# Antibody Fv variants against a glutaredoxin family protein

The target was a glutaredoxin family protein from Actinomycetota.

Target sequence: MSLVLFSRPGCHLCDDARVILDRLGEPYEEVDITVDDALHAAYLERIPVVALDGKELFELFVDEPALRGRLDRVNRR

Starting Fv, with each chain numbered sequentially: VH: QVQLQESGAGLVKPSETLSLTCGVAGGSITGYPWSWIRQPPGKGLEWIGEIRYGALTNYNPSLKSRVTISVDTSKSQFSLKLSSVTAADTAVYYCARTLIVNGIESGFGYWGQGTLVTVSS VL: DIQMTQSPSILSASVGDRVTITCRASQSINIDLAWYQQKPGKAPTLVIYDADLLHSGVPSRFSGTESGTEFTLTISSLQPDDFATYYCQQYYSHPYTFGQGTKLEIK

In silico complex, binder last:
């Protein structure tokens, strides 16, 4: 299971997403999109983006109950 | 209860632009992803593209250079334009809304009735 | 693009039969698979989402399973209303893609 947050410094919505992910207690990787031109081009207008196992589940706003439910269902397999 | 209805010209000349509108009743247009899907007569289904949350578009790469999907929130409508059509674009065109369950997108839960568009001289 | 391959293309069966339709993804799609039913001249309707969850109002004789990249739709006791064409569809990644369809016919 690979949970990833795409973000950048100074992103207000990204701070909100980080709070939610921290509260969930699942390990996640944070990827700063400013360190790579391709990441910046792909994500600048969409961040924060939360992905699970390579699938983008949320952009801009993270629904905590929905993410928790999805993690529970995927972990059950 | 969300209801979708396609409208537009049923006959389009080759090289012209196919233009369709999907009317949405019974729900918010800006809260969901909305798609266009087509089905050539007697054949399978092809996803054309989507517009989500009133602004973000994703198009099938096979059609991307010819497709524009847009939304008019004041009229509760979203639209498809497909430029430079050929006979291969003859199909039944459906609009659809993504099913959202517990905040997660889960396939197409709501479909319009479909409208046949024929590309012919 | 993720290719979805259905089998069989045509399935002949009688009322009361147990039937199974298979869909295989060309790569992992996790659980992001839907099944649709389509009757002639009508739009598709959602039967199963997330590989094994029944959409609202769908009879319990319909069920879905998943094992790796192979997905099944099963009708445990076929009814007259179930004769239709069935499509699988992945919504794991763009572009979303459908299987080529399975026509379920009366024997």
């Amino acid at each position: 299971m690979s949970l990833v947050l795409f973000s950048r410094p100074g992103c207000h919505l990204c701070d909100d997403a980080r709070v939610i992910l921290d509260r969930l207690g699942e390990p996640y990787e944070e990827v700063d999109i400013t360190v790579d031109d391709a990441l910046h081009a792909a994500y600048l207008e969409r961040i924060p983006v939360v992905a699970l196992d390579g699938k983008e589940l949320f952009e801009l706003f993270v629904d905590e109950p929905a993410l928790r439910g999805r993690l529970d269902r995927v972990n059950r397999r | 209860q969300v209801q979708l209805q396609e409208s537009g010209a049923g006959l389009v000349k080759p090289s012209e632009t196919l233009s369709l509108t999907c009317g949405v009743a019974g729900g918010s247009i800006t809260g969901y992803p909305w798609s266009w899907i087509r089905q050539p007569p007697g054949k399978g289904l092809e996803w054309i593209g989507e517009i989500r949350y009133g602004a973000l578009t994703n198009y099938n790469p096979s059609l991307k250079s010819r497709v524009t999907i847009s939304v008019d929130t004041s009229k509760s409508q979203f639209s498809l334009k497909l430029s430079s059509v050929t006979a291969a674009d003859t199909a039944v065109y459906y609009c659809a809304r993504t099913l959202i369950v517990n905040g997660i997108e889960s396939g197409f839960g709501y479909w319009g009735q479909g409208t046949l568009v024929t590309v012919s001289s | 693009d993720i290719q979805m391959t259905q089998s069989p293309s045509i399935l002949s069966a009688s009322v009361g039969d147990r039937v199974t339709i298979t869909c295989r993804a060309s790569q992992s799609i996790n659980i992001d698979l839907a099944w649709y039913q389509q009757k002639p001249g009508k739009a598709p309707t959602l039967v199963i989402y997330d590989a094994d969850l029944l959409h609202s109002g769908v009879p319990s004789r319909f069920s879905g399973t998943e094992s790796g990249t192979e997905f099944t739709l099963t009708i445990s006791s076929l009814q007259p209303d179930d004769f239709a064409t069935y499509y699988c569809q992945q919504y794991y990644s763009h572009p979303y893609t459908f299987g080529q369809g399975t026509k379920l016919e009366i024997k």

All structures and binding effects described here were computed predictions, and none was measured.

## Mutant 1

With heavy asparagine 102 to glycine, light isoleucine 31 to valine, light aspartate 50 to glycine and light tyrosine 92 to isoleucine in place, the binder was predicted to underperform the starting design, which remained the reference.

Light Ile31 had rested against target Arg70, Arg73 and Arg77, light Asp50 had made a backbone hydrogen bond to target Arg73, and light Tyr92 had engaged target Asp53 and Lys55. Heavy Asn102 had only grazed target Ala66. The mutant could not be placed reliably, and no single mutation could be blamed.

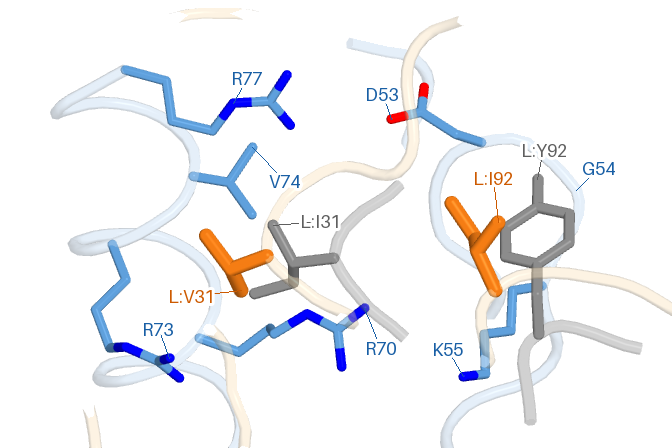
Light isoleucine 31 to valine and tyrosine 92 to isoleucine near target Asp53, Lys55, Arg70, Arg73 and Arg77, with old side chains gray, new ones orange and target residues blue. Here and below, any dashes link polar atoms that lie close in one sampled model; the text goes by what most predictions agree on, which may be fewer bonds.

## Mutant 2

Light aspartate 50 to glycine with light leucine 53 to isoleucine was modelled as a probable impairment. Both original residues had met target Arg73, the aspartate through a backbone hydrogen bond and the leucine by packing. No dependable complex emerged, perhaps because a flexible glycine or a differently branched side chain unsettled this loop.

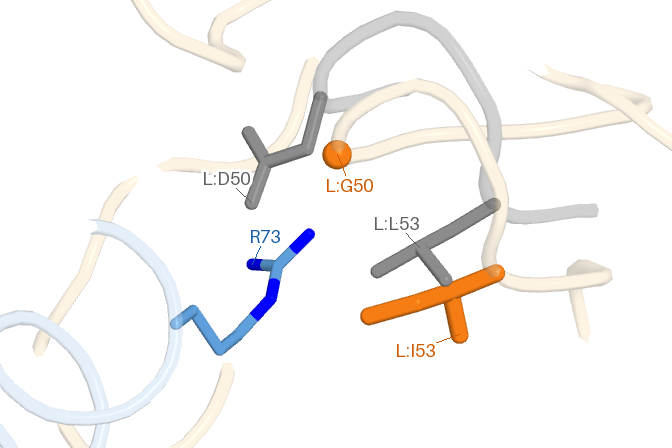
Light aspartate 50 to glycine and leucine 53 to isoleucine beside target Arg73.

## Mutant 3

Relative to the reference, heavy leucine 56 to serine weakened the predicted association. The leucine had made no consistent contact with the target, and the mutant's placement was uncertain, so the contacts offered no explanation.

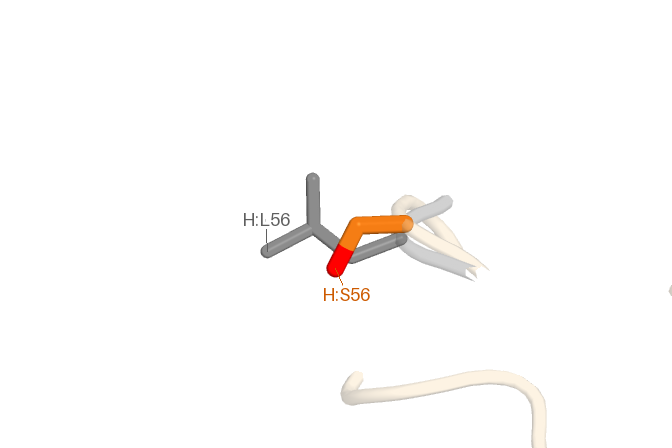
Heavy leucine 56 to serine, with the old binder overlaid on the new pose and no target residue near enough to draw.

## Mutant 4

According to the model, heavy leucine 56 to arginine with light tyrosine 92 to glutamine likely enhanced binding greatly. This mutant became the reference.

Unlike the leucine, heavy Arg56 formed a salt bridge with target Glu59, and it lay against target Arg46 despite their like charges. Light Gln92 kept the hydrogen bond to the target Asp53 backbone but gave up packing on target Lys55. Backbone hydrogen bonds appeared from heavy Glu105 to target Lys55 and from light Gly68 to target Arg77, while light Leu53 eased off target Arg73. The salt bridge was a plausible contributor, although neither mutation was tested alone.

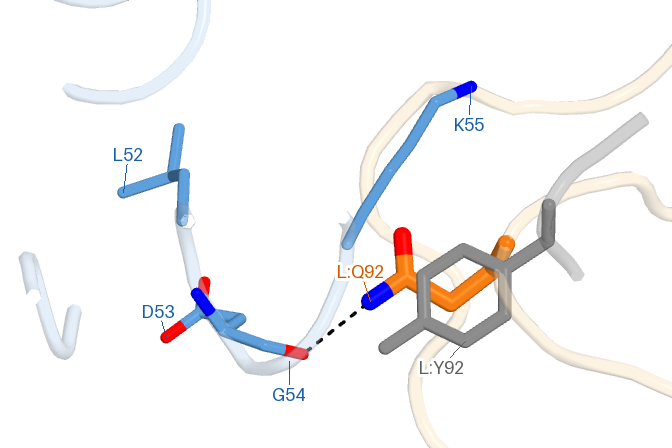
Light tyrosine 92 to glutamine beside target Asp53, Gly54 and Lys55.

## Mutant 5

With heavy glycine 103 to serine in place, the binder outperformed the reference in the prediction and replaced it. Glycine had merely brushed target Leu57 and Phe58, whereas serine packed against target Asp63 and hydrogen-bonded to it. A small hydroxyl group suits a carboxylate, which probably explained the gain. Light Asn30 also added a hydrogen bond to target Arg77.

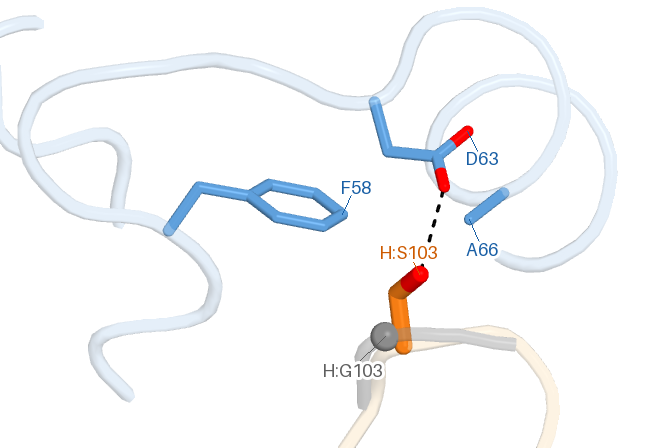
Heavy glycine 103 to serine near target Phe58, Asp63 and Ala66.

## Mutant 6

Heavy arginine 56 to serine, heavy isoleucine 104 to arginine, light aspartate 52 to glutamate and light tyrosine 91 to proline were together modelled as a severe impairment.

The original residues had contacted target Glu59, Phe58, Arg73 and Lys55, respectively. With no trustworthy pose for the mutant, the causes could only be guessed. Heavy Arg104 may have repelled target Arg70, and proline, which restricts the backbone, may have disrupted the bond to target Lys55.

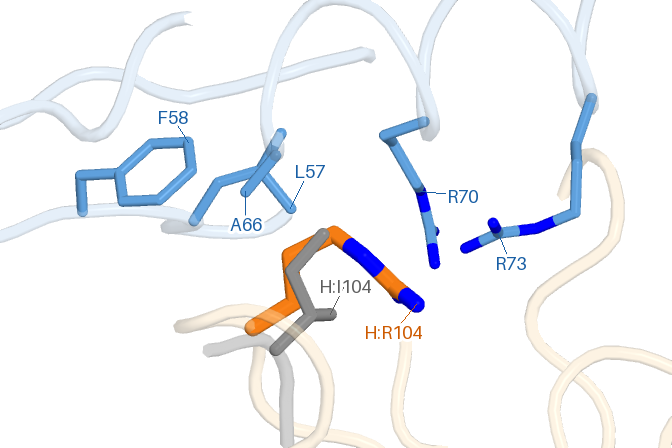
Heavy isoleucine 104 to arginine near target Phe58, Ala66 and Arg70.

## Mutant 7

Compared with the reference, light tyrosine 91 to glutamate weakened the computed association. Its backbone hydrogen bond to target Lys55 survived, and contacts were even added, including a salt bridge from light Asp50 to target Arg73. The contacts therefore did not explain the loss. The aromatic ring may have helped support the antibody's own loops.

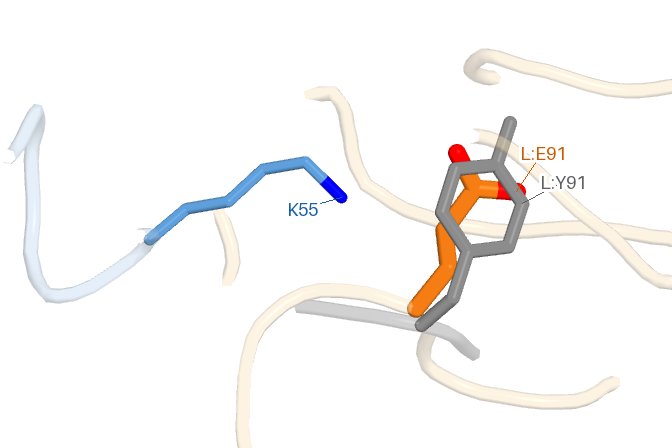
Light tyrosine 91 to glutamate beside target Lys55.

## Mutant 8

By the model's account, heavy asparagine 102 to glycine, light asparagine 30 to arginine, light isoleucine 31 to aspartate and light glutamine 92 to threonine likely diminished binding sharply.

Light Asn30 had hydrogen-bonded to target Asp53 and Arg77, light Gln92 had bonded to the target Asp53 backbone, and light Ile31 had lain against the target's arginine cluster. No convincing complex remained. Aspartate complements arginine in charge but cannot replace a nonpolar packing surface, which was one of several possible causes.

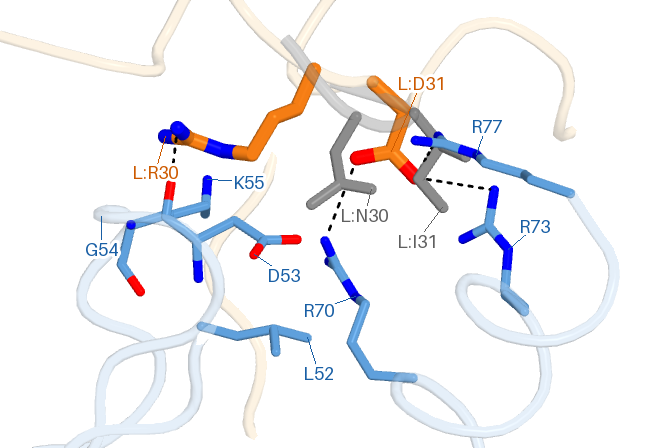
Light asparagine 30 to arginine and isoleucine 31 to aspartate near target Asp53, Arg70, Arg73 and Arg77.

## Mutant 9

Carrying light asparagine 30 to lysine and light glutamine 92 to tyrosine, the binder was predicted to fall far below the reference. Light Lys30 touched target Asp53 but lacked the asparagine's hydrogen bonds to it and to target Arg77. The backbone bonds from heavy Glu105 and light Gly68 also disappeared. Because light Tyr92 retained the bond to the target Asp53 backbone, the lysine seemed the likelier cause, though it was not isolated.

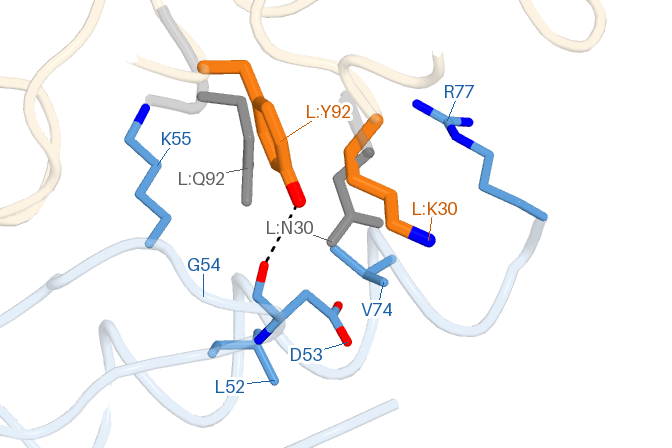
Light asparagine 30 to lysine and glutamine 92 to tyrosine near target Asp53, Lys55 and Arg77.

## Mutant 10

For light tyrosine 91 to glutamine with light glutamine 92 to glutamate, the prediction was a probable impairment. Light Gln91 preserved the backbone bond to target Lys55. Light Glu92 packed on that lysine and bonded to its backbone instead of that of target Asp53. As in mutant 7, losing the ring of light Tyr91 may have mattered.

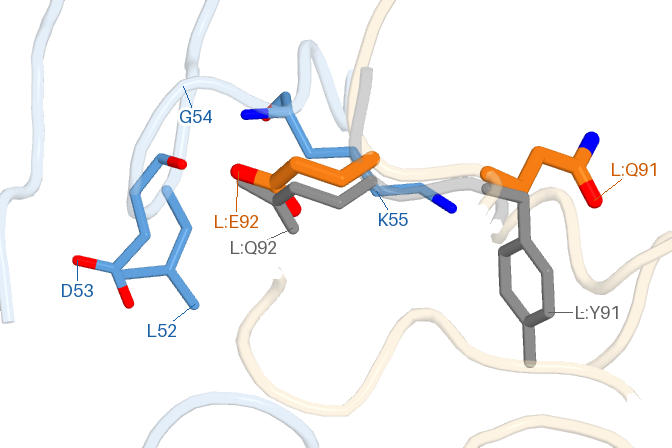
Light tyrosine 91 to glutamine and glutamine 92 to glutamate beside target Asp53 and Lys55.

## Mutant 11

Relative to the reference, heavy arginine 56 to aspartate with heavy isoleucine 104 to tyrosine greatly weakened the modelled association. Heavy Asp56, short and negative, could not pair with target Glu59 and scarcely reached target Arg46. Heavy Tyr104 added target Leu57 to the existing packing, but target Lys55 lost its salt bridge with light Asp32 and its bond from heavy Glu105. Broader packing apparently did not make up for the polar losses.

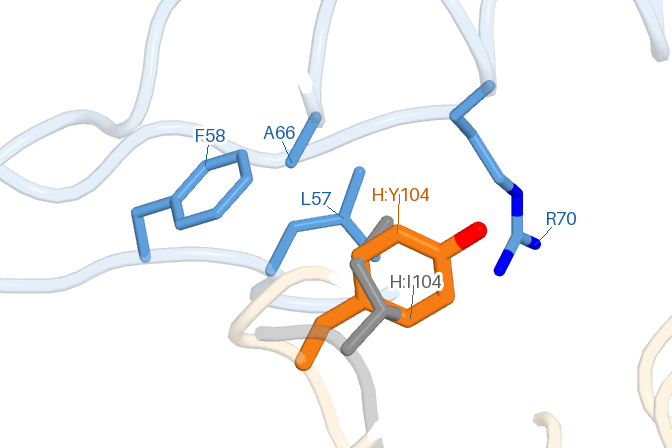
Heavy isoleucine 104 to tyrosine near target Leu57, Phe58 and Arg70.

## Mutant 12

The model indicated that heavy arginine 56 to glycine, heavy serine 103 to alanine, light asparagine 30 to arginine and light aspartate 32 to threonine likely diminished binding greatly.

Heavy Gly56 lost the salt bridge to target Glu59, heavy Ala103 the hydrogen bond to target Asp63, and light Thr32 the salt bridges to target Lys55 and Arg70. New bridges, from light Arg30 to target Asp53 and from light Asp50 to target Arg73, seemed insufficient compensation.

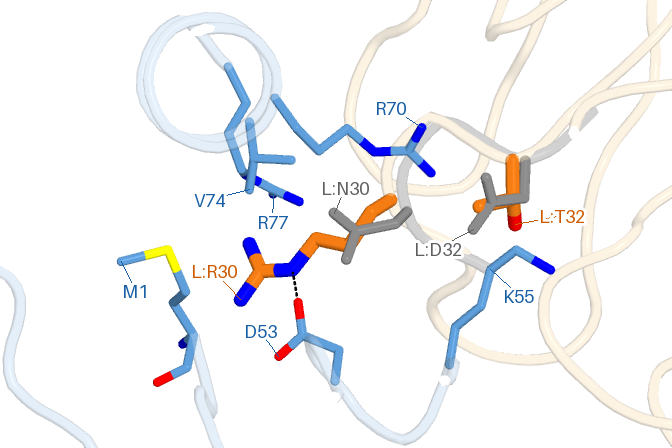
Light asparagine 30 to arginine and aspartate 32 to threonine near target Asp53, Lys55, Arg70 and Arg77.

## Mutant 13

With light glutamine 92 to leucine in place, the binder was predicted to roughly match the reference, so glutamine stayed. Leucine exchanged the hydrogen bond to the target Asp53 backbone for packing against target Lys55, while light Tyr91 lost its bond to that lysine. Nonpolar contact could apparently stand in for hydrogen bonding here.

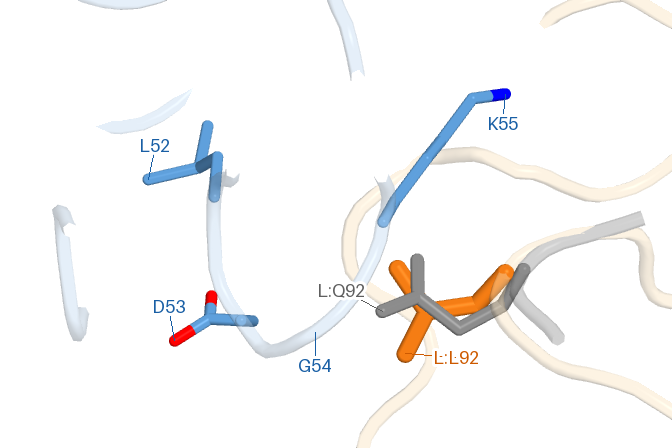
Light glutamine 92 to leucine beside target Asp53 and Lys55.

## Mutant 14

Heavy tyrosine 53 to arginine, heavy serine 103 to asparagine, light aspartate 32 to asparagine and light leucine 53 to isoleucine were modelled as a probable improvement. All four entered the reference.

Heavy Asn103 kept the hydrogen bond to target Asp63. Light Asn32 still packed on target Lys55 but traded the aspartate's salt bridges for a hydrogen bond to target Arg70. Neither heavy Arg53 nor light Ile53 made lasting contact with the target, and heavy Glu105 and light Asn30 lost hydrogen bonding. The contacts did not account for the gain.

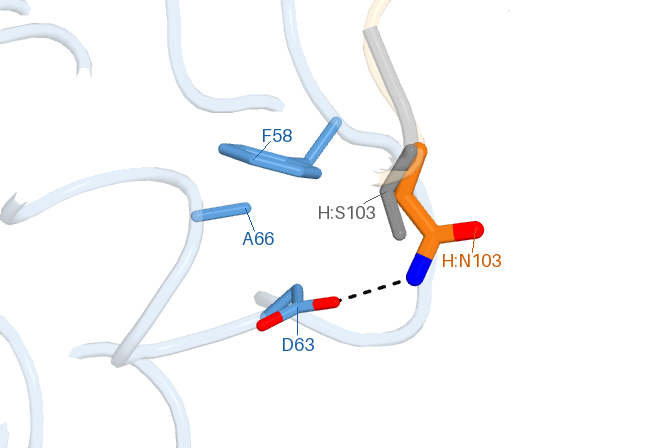
Heavy serine 103 to asparagine near target Phe58, Asp63 and Ala66.

## Mutant 15

Against the new reference, heavy asparagine 103 to serine left the predicted association about the same, and asparagine was retained. Both side chains hydrogen-bonded to target Asp63, with serine also packing on it. This reversal suggested that the gain in mutant 14 came from among its other three mutations.

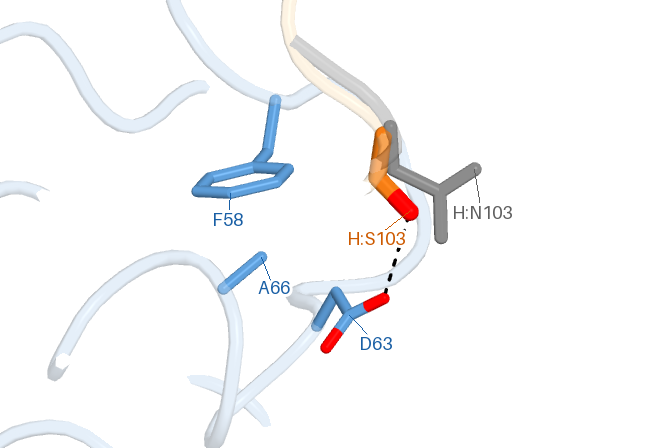
Heavy asparagine 103 to serine near target Phe58, Asp63 and Ala66.

## Mutant 16

According to the model, heavy arginine 56 to alanine, heavy isoleucine 104 to leucine, light asparagine 32 to tyrosine and light glutamine 92 to asparagine likely diminished binding severely.

Heavy Ala56 gave up the salt bridge to target Glu59, although heavy Arg52 took it over. Heavy Leu104 packed more widely, and light Tyr32 kept the asparagine's contacts. Target Asp53, however, lost its hydrogen bonds from light Asn30 and the shortened light residue 92, which may have contributed.

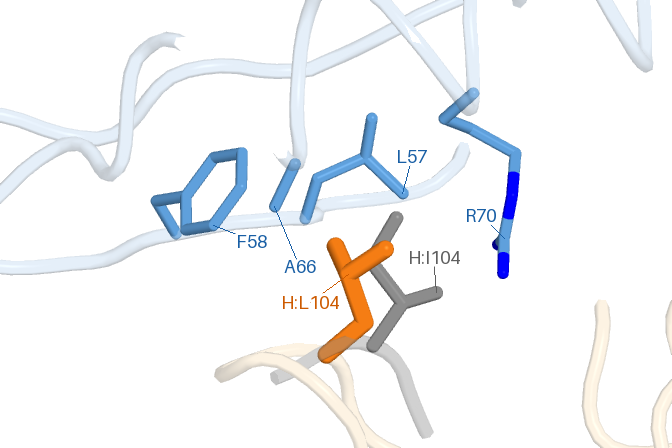
Heavy isoleucine 104 to leucine near target Leu57, Phe58, Ala66 and Arg70.

## Mutant 17

With heavy isoleucine 104 to tryptophan and light asparagine 32 to aspartate, the binder was predicted to underperform the reference by a wide margin.

Heavy Trp104 reached target Leu57, Ala66 and Leu67 and bonded to the alanine's backbone, but left target Phe58. Light Asp32 regained salt bridges to target Lys55 and Arg70, while light Asp50 lost its own to that arginine. Since earlier references had tolerated light Asp32, the bulky tryptophan was the stronger suspect, though the effects were not separated.

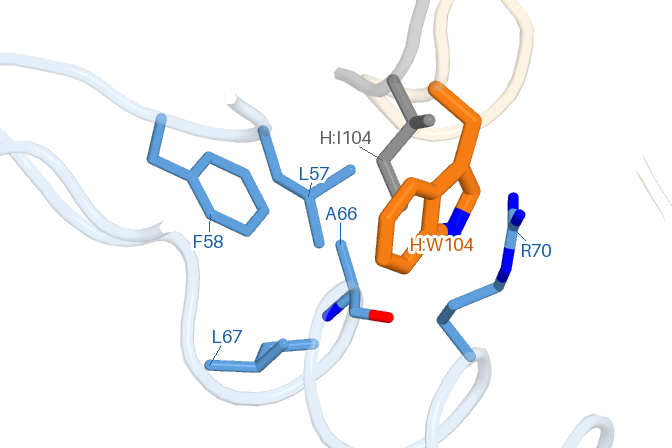
Heavy isoleucine 104 to tryptophan near target Leu57, Phe58, Ala66, Leu67 and Arg70.

## The resulting design

Mutant 14 was the best overall, with predicted binding far better than that of the start. Its heavy chain carried tyrosine 53 to arginine, leucine 56 to arginine and glycine 103 to asparagine. Its light chain carried aspartate 32 to asparagine, leucine 53 to isoleucine and tyrosine 92 to glutamine. The interface was modelled with confidence.

Final sequences: VH: QVQLQESGAGLVKPSETLSLTCGVAGGSITGYPWSWIRQPPGKGLEWIGEIRRGARTNYNPSLKSRVTISVDTSKSQFSLKLSSVTAADTAVYYCARTLIVNNIESGFGYWGQGTLVTVSS VL: DIQMTQSPSILSASVGDRVTITCRASQSININLAWYQQKPGKAPTLVIYDADILHSGVPSRFSGTESGTEFTLTISSLQPDDFATYYCQQYQSHPYTFGQGTKLEIK

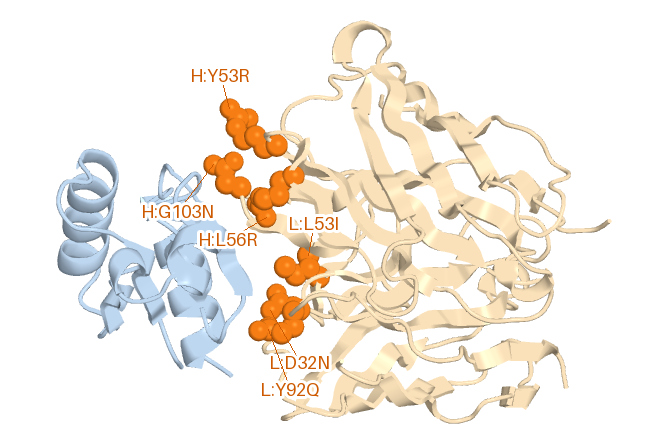
The whole final complex, with the target pale blue, the binder pale orange and side chains that differ from the start as orange spheres.

## What the target wanted from a binder

On the heavy chain, the predictions favored a long, positive Arg56 reaching target Glu59, and serine or asparagine at 103 hydrogen-bonding to target Asp63. They also favored a compact, hydrophobic heavy Ile104 against target Phe58 and Arg70. Every replacement of heavy Arg56 or Ile104 fared far worse, although always alongside other mutations.

On the light chain, they favored nonpolar Ile31 against target Arg70, Arg73 and Arg77, with acidic light Asp50, Asp52 and Glu66 pairing with those charges. Neutral amides at light 30, 32 and 92 suited target Asp53, Lys55 and Arg70, though leucine served about as well at light 92. Tyrosine was preferred at light 91, even though its bond to target Lys55 used the backbone.

The predictions argued against glutamate at light 91 and, from combined mutations only, against positive residues at light 30, glycine at light 50, and bulky or charged residues at heavy 104. Added contacts alone were a poor guide, since several mutants gained packing or salt bridges and were still predicted to bind less well.